An aspartate, flanked on its strand by a valine and an arginine, lies amid the strands and helical residues that form this site. The target is the alpha subunit of a Gram-positive-type DNA polymerase III from candidate-phyla bacteria, or possibly one domain of it. The binder is a nanobody.

Target sequence: MPLPNLSFTVLDTETTGFIPRTNRVIEFASLRIEEGKIVDRFEELIAIPKNDVPPVIQVLTRIRPEALAGKPIFEECKKQILEKIGADTMIVGQNVSFDIKMLKGEGMDLSDRPWIDTSMLASLVFPELASYSLSYVSTVLT

Starting nanobody: QVQLVESGGGLVQVGGSLRLSCVVSGSIGPIFGMGWYRQAPGKRREMVADIYSNGRTTYAGSVKGRFTISRDNAKKTSYLQMNNVKPEDTGVYYCRLSSERTYWGQGTQVTVSS

Predicted complex (target, then binder):
């Protein structure tokens, strides 16, 4: 049964801007879906050089430099993040090609992984995902 | 308020066994994943074992075959059975739990003596 056994990872990132490598990932969040049910939820705040979060990003994300103090840098949590995404999952997210590009800028190349934008998932395929919106995933880190 | 309480840490001889427990206290939403992480002095925190709500487990390569994670959903408890412990297993062991957010325990010290 291809679809009933498919595993998904819904992911979202917060970043300091839109340009990979120049702008950095400061938060990662994911939900693991197996057999149509959420089986794990993960989030991590990620420190960056001087924890330099632009003021406009601080307002938009509610992530201030102080929140990143003591948090791992991306390289320190890269292995854990990769494990949470999973090797054999379908990646899911809103505008998730953006998240994939930003993660590649941090040294995590997911470009050969299958992925689906949530607009393509629109409630008809996975009702459990509809109850755990991407905005819920992104705001749980507050 | 939600708190994770680790127990079972302490001193253990090389080759011995130890069982860690993590109990959730307080009112919490649905529990998804539970796990154990460890940190030795001067080293990064690393995942030791994770167990998802559907029973799927993952282990760090360094502990596979020696450690076993399990969970009791009714008691909101996870267990880490540590067998054939080695000096490199020394560190502070932290319980992780995923629900409406990620919760971490305060940590319990495990010291492997020769």

All structures and outcomes here are computed, with each sequence change judged from a predicted interface and none measured. Numbering runs sequentially along each chain, without an antibody scheme. Mutated residues always belong to the binder, and the residues they touch to the target. Each candidate is built on the baseline, the best design so far.

## Candidate 1: two CDR2 hydroxyls

Tyr52 rests against the target's Arg32, Val39 and Asp40, while Thr58 has no regular partner. What does Tyr52→Trp/Thr58→Ser do?

Result: Predicted affinity is far lower, and the starting design stays the baseline. The model cannot place this binder reliably, so contacts do not tell us which mutation matters.

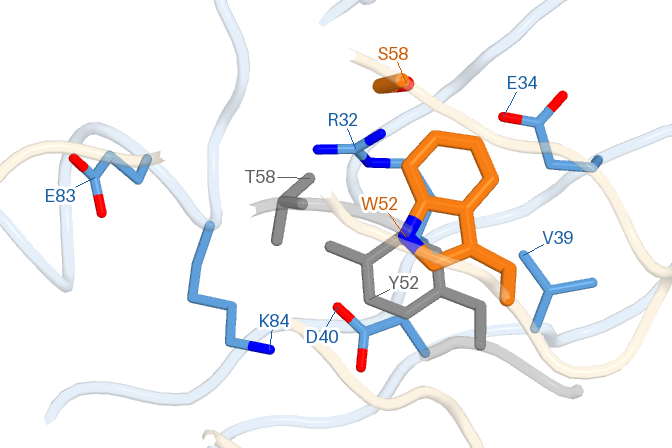
Tyr52→Trp/Thr58→Ser near the target's Arg32, Val39, Asp40 and Lys84, with old side chains gray, new ones orange and target residues blue. These views use one predicted model apiece and draw its polar contacts as dashes; the text follows the consensus of the predictions, so the two can differ.

## Candidate 2: CDR1 and CDR3

Gly33 grazes the target's Val39 and Asp40, and Arg101 grazes Arg41. How does Gly33→Ser/Arg101→Leu fare?

Result: Computed binding goes up, making this the baseline. Ser33 lies against Asp40 and hydrogen-bonds to it, although the binder's Arg96 loses its salt bridge there. Leu101 remains peripheral. The new hydroxyl plausibly helps, as may removing a positive charge near Arg41.

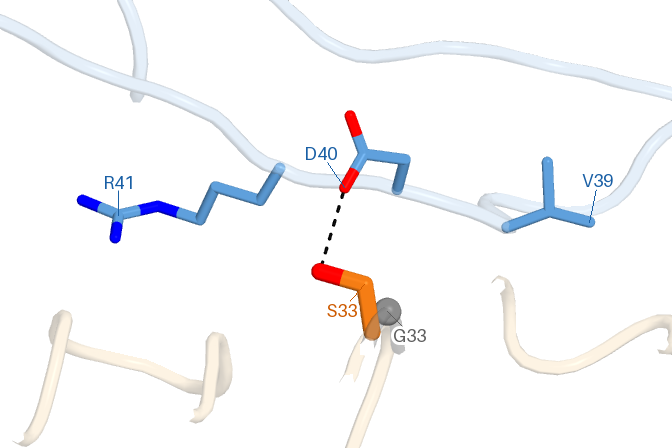
Gly33→Ser beside the target's Val39, Asp40 and Arg41.

## Candidate 3: neighbors in CDR2

Tyr52 still covers the target's Arg32, Val39 and Asp40, and Ser53 forms a backbone-to-backbone hydrogen bond with Val39. What follows from Tyr52→Trp/Ser53→Leu?

Result: Predicted affinity is higher, and both mutations carry forward. Trp52 keeps the same partners, while Leu53 preserves the backbone bond and adds packing against Val39. That nonpolar contact may outweigh the bonds that the binder's Asn54 and Arg56 lose with the target's Glu34. Trp52 also appeared in candidate 1, so its effect seems to depend on its company.

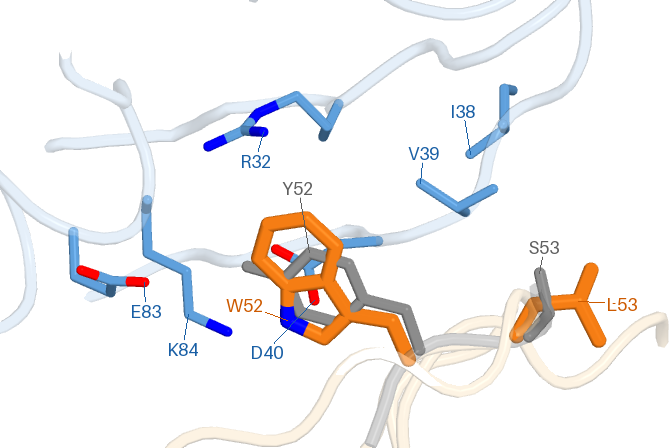
Tyr52→Trp/Ser53→Leu with the target's Arg32, Val39 and Asp40.

## Candidate 4: two arginines

Arg56 forms a salt bridge with the target's Glu83 but sits near the like-charged Arg32. Arg96 touches Phe42 and hydrogen-bonds to the Glu43 backbone. What happens with Arg56→Tyr/Arg96→Trp?

Result: Computed binding goes down sharply, and the baseline stands. Tyr56 only brushes Glu83, and Trp96 meets Phe42 and Gln80 in a shifted pose. The binder's Arg44 also loses its salt bridge to the target's Glu76. The new ring contacts apparently cannot repay the lost polar ones.

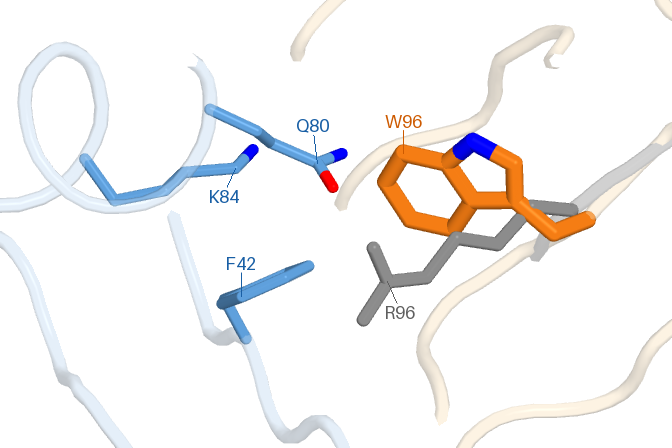
Arg96→Trp with the target's Phe42, Gln80 and Lys84.

## Candidate 5: along the strand

Leu53 holds the target's Val39 by backbone and side chain, and Ser98 hydrogen-bonds to both parts of Arg41. Where does Leu53→Trp/Ser98→Met lead?

Result: To much lower predicted affinity, so neither mutation is kept. No dependable pose emerges. Methionine lacks serine's hydroxyl, and tryptophan may crowd the strand, but either explanation is conjecture.

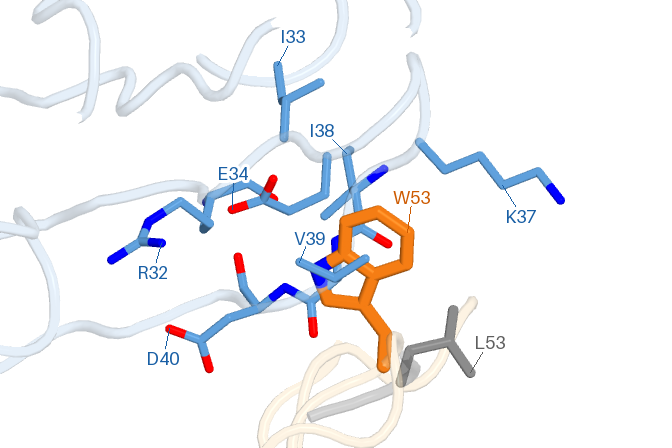
Leu53→Trp near the target's Glu34, Lys37, Ile38 and Val39.

## Candidate 6: the margins

Thr58 now just reaches the target's Glu83, and Leu101 just reaches Arg41. Does Thr58→Lys/Leu101→Gln matter?

Result: Computed binding falls steeply, leaving the baseline in place. Lys58 finds no lasting partner despite the nearby glutamate, and Gln101 stays marginal. The binder's Arg56 even regains its salt bridge to the target's Glu34, so the contacts do not explain the drop.

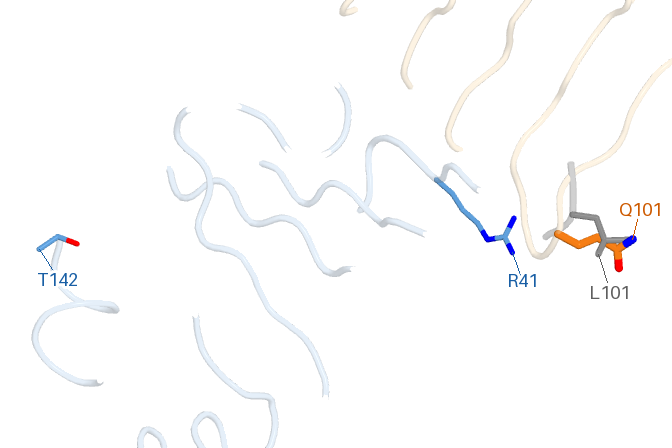
Leu101→Gln with the target's Arg41 and Thr142.

## Candidate 7: across CDR2

Leu53 bonds to the target's Val39 backbone, Arg56 pairs with Glu83, and Thr58 skims that glutamate. What should we expect from Leu53→Pro/Arg56→Phe/Thr58→Val?

Result: Predicted affinity is far lower, and the candidate is set aside without a credible pose. Proline restricts the backbone and has no amide hydrogen, which could disturb the pairing with Val39. Phenylalanine also cannot form a salt bridge.

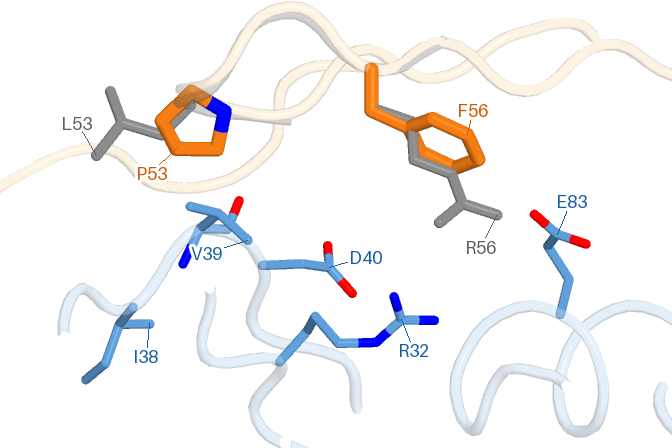
Leu53→Pro/Arg56→Phe near the target's Arg32, Val39 and Glu83.

## Candidate 8: around the target's Arg41

Phe32 lies against the target's Ile38, Asp40 and Arg41. Ser99 lightly touches Arg41, and Thr102 hydrogen-bonds to Arg41 and Glu43. How does Phe32→Tyr/Ser99→Leu/Thr102→Leu compare?

Result: The baseline holds, as computed binding goes down a long way. The model settles on no trustworthy arrangement. Losing the Thr102 hydroxyl from between two charged partners is one plausible cause.

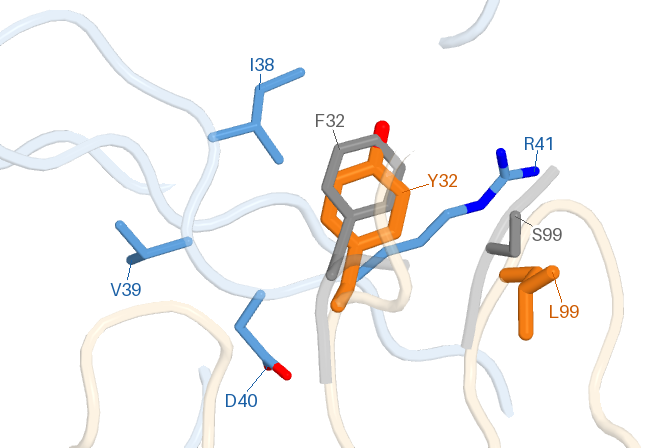
Phe32→Tyr/Ser99→Leu near the target's Ile38, Asp40 and Arg41.

## Candidate 9: CDR1 and CDR2

Pro30 has no consistent contact, Ser33 hydrogen-bonds to the target's Asp40 and the Arg41 backbone, and Thr58 is barely within reach of Glu83. What about Pro30→Glu/Ser33→Thr/Thr58→Tyr?

Result: Predicted affinity is higher, and this becomes the baseline. Glu30 stays out of the interface, Thr33 keeps both hydrogen bonds, and Tyr58 packs against the helical Gln80 and Glu83. The binder's Trp52 adds a hydrogen bond to Asp40 and a contact with the target's Lys84. Fuller coverage of the helix is a likely reason, though no mutation is tested alone.

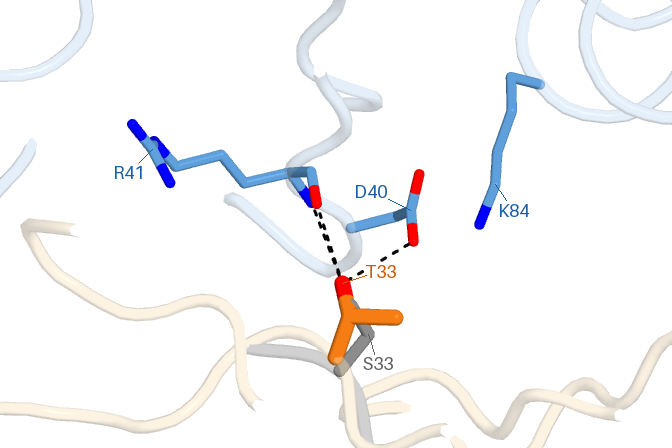
Ser33→Thr with the target's Asp40, Arg41 and Lys84.

## Candidate 10: an acid and an amide

Asp50 forms a salt bridge with the target's Lys84 but lies near Asp40, another negative charge. Asn54 leans on Val39. Which way does Asp50→Val/Asn54→Ser go?

Result: Computed binding goes down heavily, and both mutations are dropped. With the pose uncertain, we can only infer that the salt bridge may be worth more than relief from the repulsion.

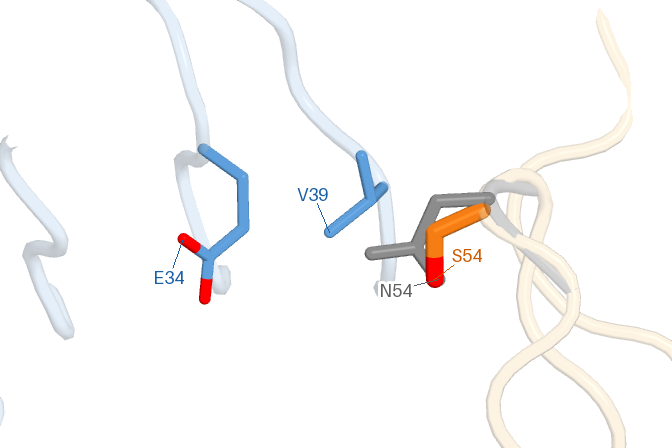
Asn54→Ser near the target's Glu34 and Val39.

## Candidate 11: smaller side chains

Phe32 spans the target's Ile38, Asp40 and Arg41, while Asp50 pairs with Lys84 and Arg56 with Glu83. What comes of Phe32→Val/Asp50→Gly/Arg56→Ser?

Result: Far lower predicted affinity and no convincing placement leave the baseline unchanged. Two salt bridges to the helix become impossible at once, which could account for the loss.

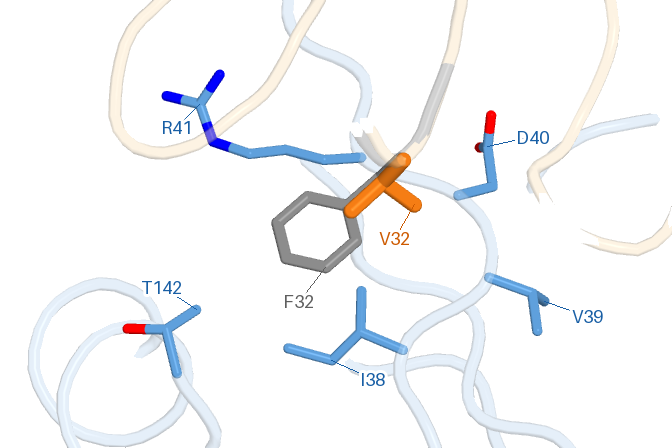
Phe32→Val near the target's Ile38, Asp40 and Arg41.

## Candidate 12: exchanging aromatics

Phe32 covers the target's Ile38, Asp40 and Arg41. Trp52 touches Arg32, Val39, Asp40 and Lys84, and hydrogen-bonds to Asp40. How do two tyrosines, Phe32→Tyr/Trp52→Tyr, perform?

Result: Computed binding goes down, so the baseline remains. Tyr32 keeps the same partners, but Tyr52 loses the Asp40 hydrogen bond and the Lys84 contact. The binder's Thr33 also releases the target's Arg41 backbone. Tryptophan's larger ring and its NH may suit this spot better, though Tyr32 could share responsibility.

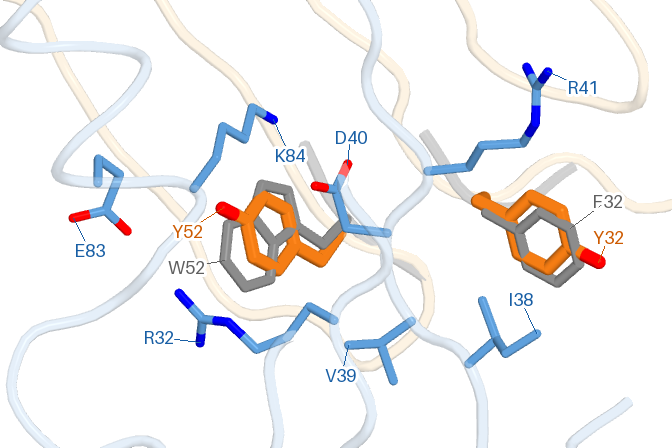
Phe32→Tyr/Trp52→Tyr with the target's Ile38, Val39, Asp40 and Lys84.

## Candidate 13: helix and strand

Asp50 pairs with the target's Lys84, Tyr58 rests on Gln80 and Glu83, and the Ser99 backbone hydrogen-bonds to Arg41. What does Asp50→Asn/Tyr58→Trp/Ser99→Tyr bring?

Result: Predicted affinity is much lower, and nothing carries forward. The binder's position is unresolved. Asparagine keeps aspartate's shape without its charge, again pointing to the salt bridge, but two larger rings cloud the comparison.

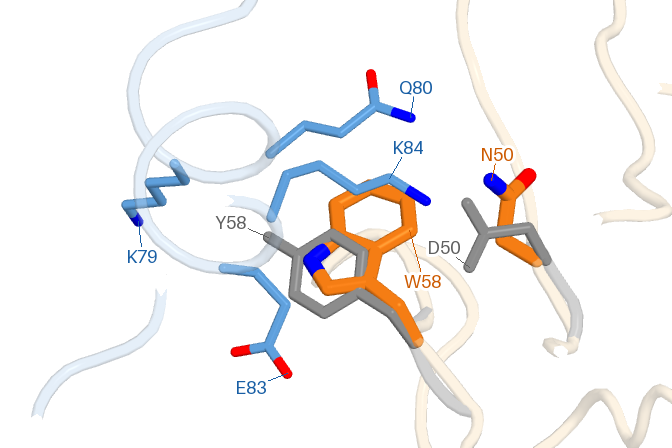
Asp50→Asn/Tyr58→Trp near the target's Gln80, Glu83 and Lys84.

## Candidate 14: an amide and a thioether

Asp50 sits between the target's Asp40 and Lys84, and Leu53 grips Val39. What is the effect of Asp50→Asn/Leu53→Met?

Result: Computed binding drops greatly, and the baseline is retained. The nanobody takes a different pose, with Asn50 bonding to the backbone of the target's Gly70 and Met53 lacking a stable partner. Every Asp50 replacement accompanies a large loss, suggesting that its charge helps anchor the binder, although it never changes alone.

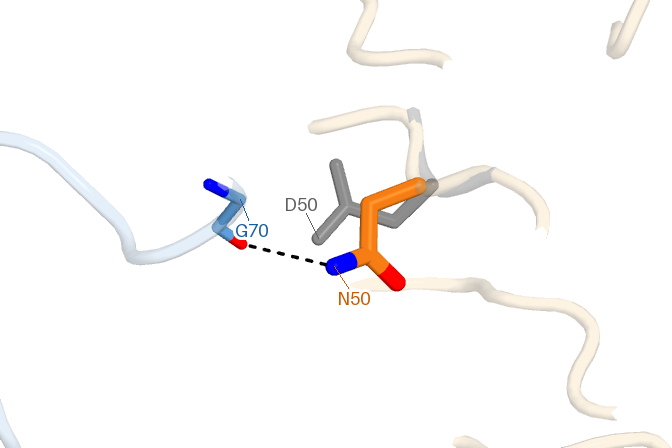
Asp50→Asn with the target's Gly70.

## Candidate 15: two nonpolar residues

Phe32 packs against the target's Ile38, Asp40 and Arg41, and Leu101 skirts Arg41. How does Phe32→Val/Leu101→Asn turn out?

Result: Predicted affinity is lower, and the baseline stays. Val32 keeps those partners and adds Val39, while Asn101 has no persistent contact. The binder's Trp52 loses the target's Lys84, and its Thr102 loses the hydrogen bond to Arg41. These losses suggest a looser fit that either mutation might cause.

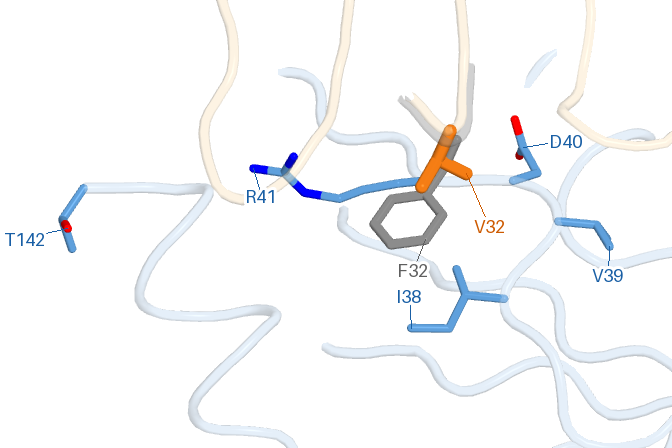
Phe32→Val with the target's Ile38, Val39, Asp40 and Arg41.

## What this target wants

Candidate 9 is the best design overall, with a confidently modelled interface and far higher predicted affinity than the start. It carries Pro30→Glu/Gly33→Thr/Tyr52→Trp/Ser53→Leu/Thr58→Tyr/Arg101→Leu.

Final nanobody: QVQLVESGGGLVQVGGSLRLSCVVSGSIGEIFTMGWYRQAPGKRREMVADIWLNGRTYYAGSVKGRFTISRDNAKKTSYLQMNNVKPEDTGVYYCRLSSELTYWGQGTQVTVSS

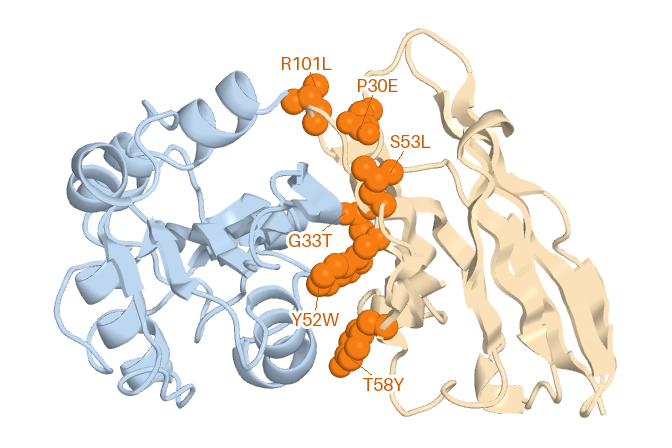
The final complex, with the target pale blue, the binder pale orange and side chains that differ from the start as orange spheres.

Along the target's strand from Ile38 to Glu43, the predictions favor close packing combined with hydrogen bonds. The binder supplies Phe32 over Ile38, a small hydroxyl at position 33 for Asp40, and Trp52 reaching from Asp40 to Lys84. Leu53 meets Val39 with both backbone and side chain, while Arg96, Ser98, Ser99 and Thr102 provide hydrogen bonds to Arg41 and Glu43.

On the helical side, they favor complementary charges: the binder's Asp50, Arg56 and Arg44 for the target's Lys84, Glu83 and Glu76, respectively. The binder's Tyr58 adds a ring against Gln80 and Glu83.

Since mutations always come in groups, the cautions are inferences. The predictions argue against neutralizing the binder's Asp50 or Arg56, replacing Phe32 or Leu53, making position 101 an amide, and trading the small CDR3 hydroxyls for bulky side chains.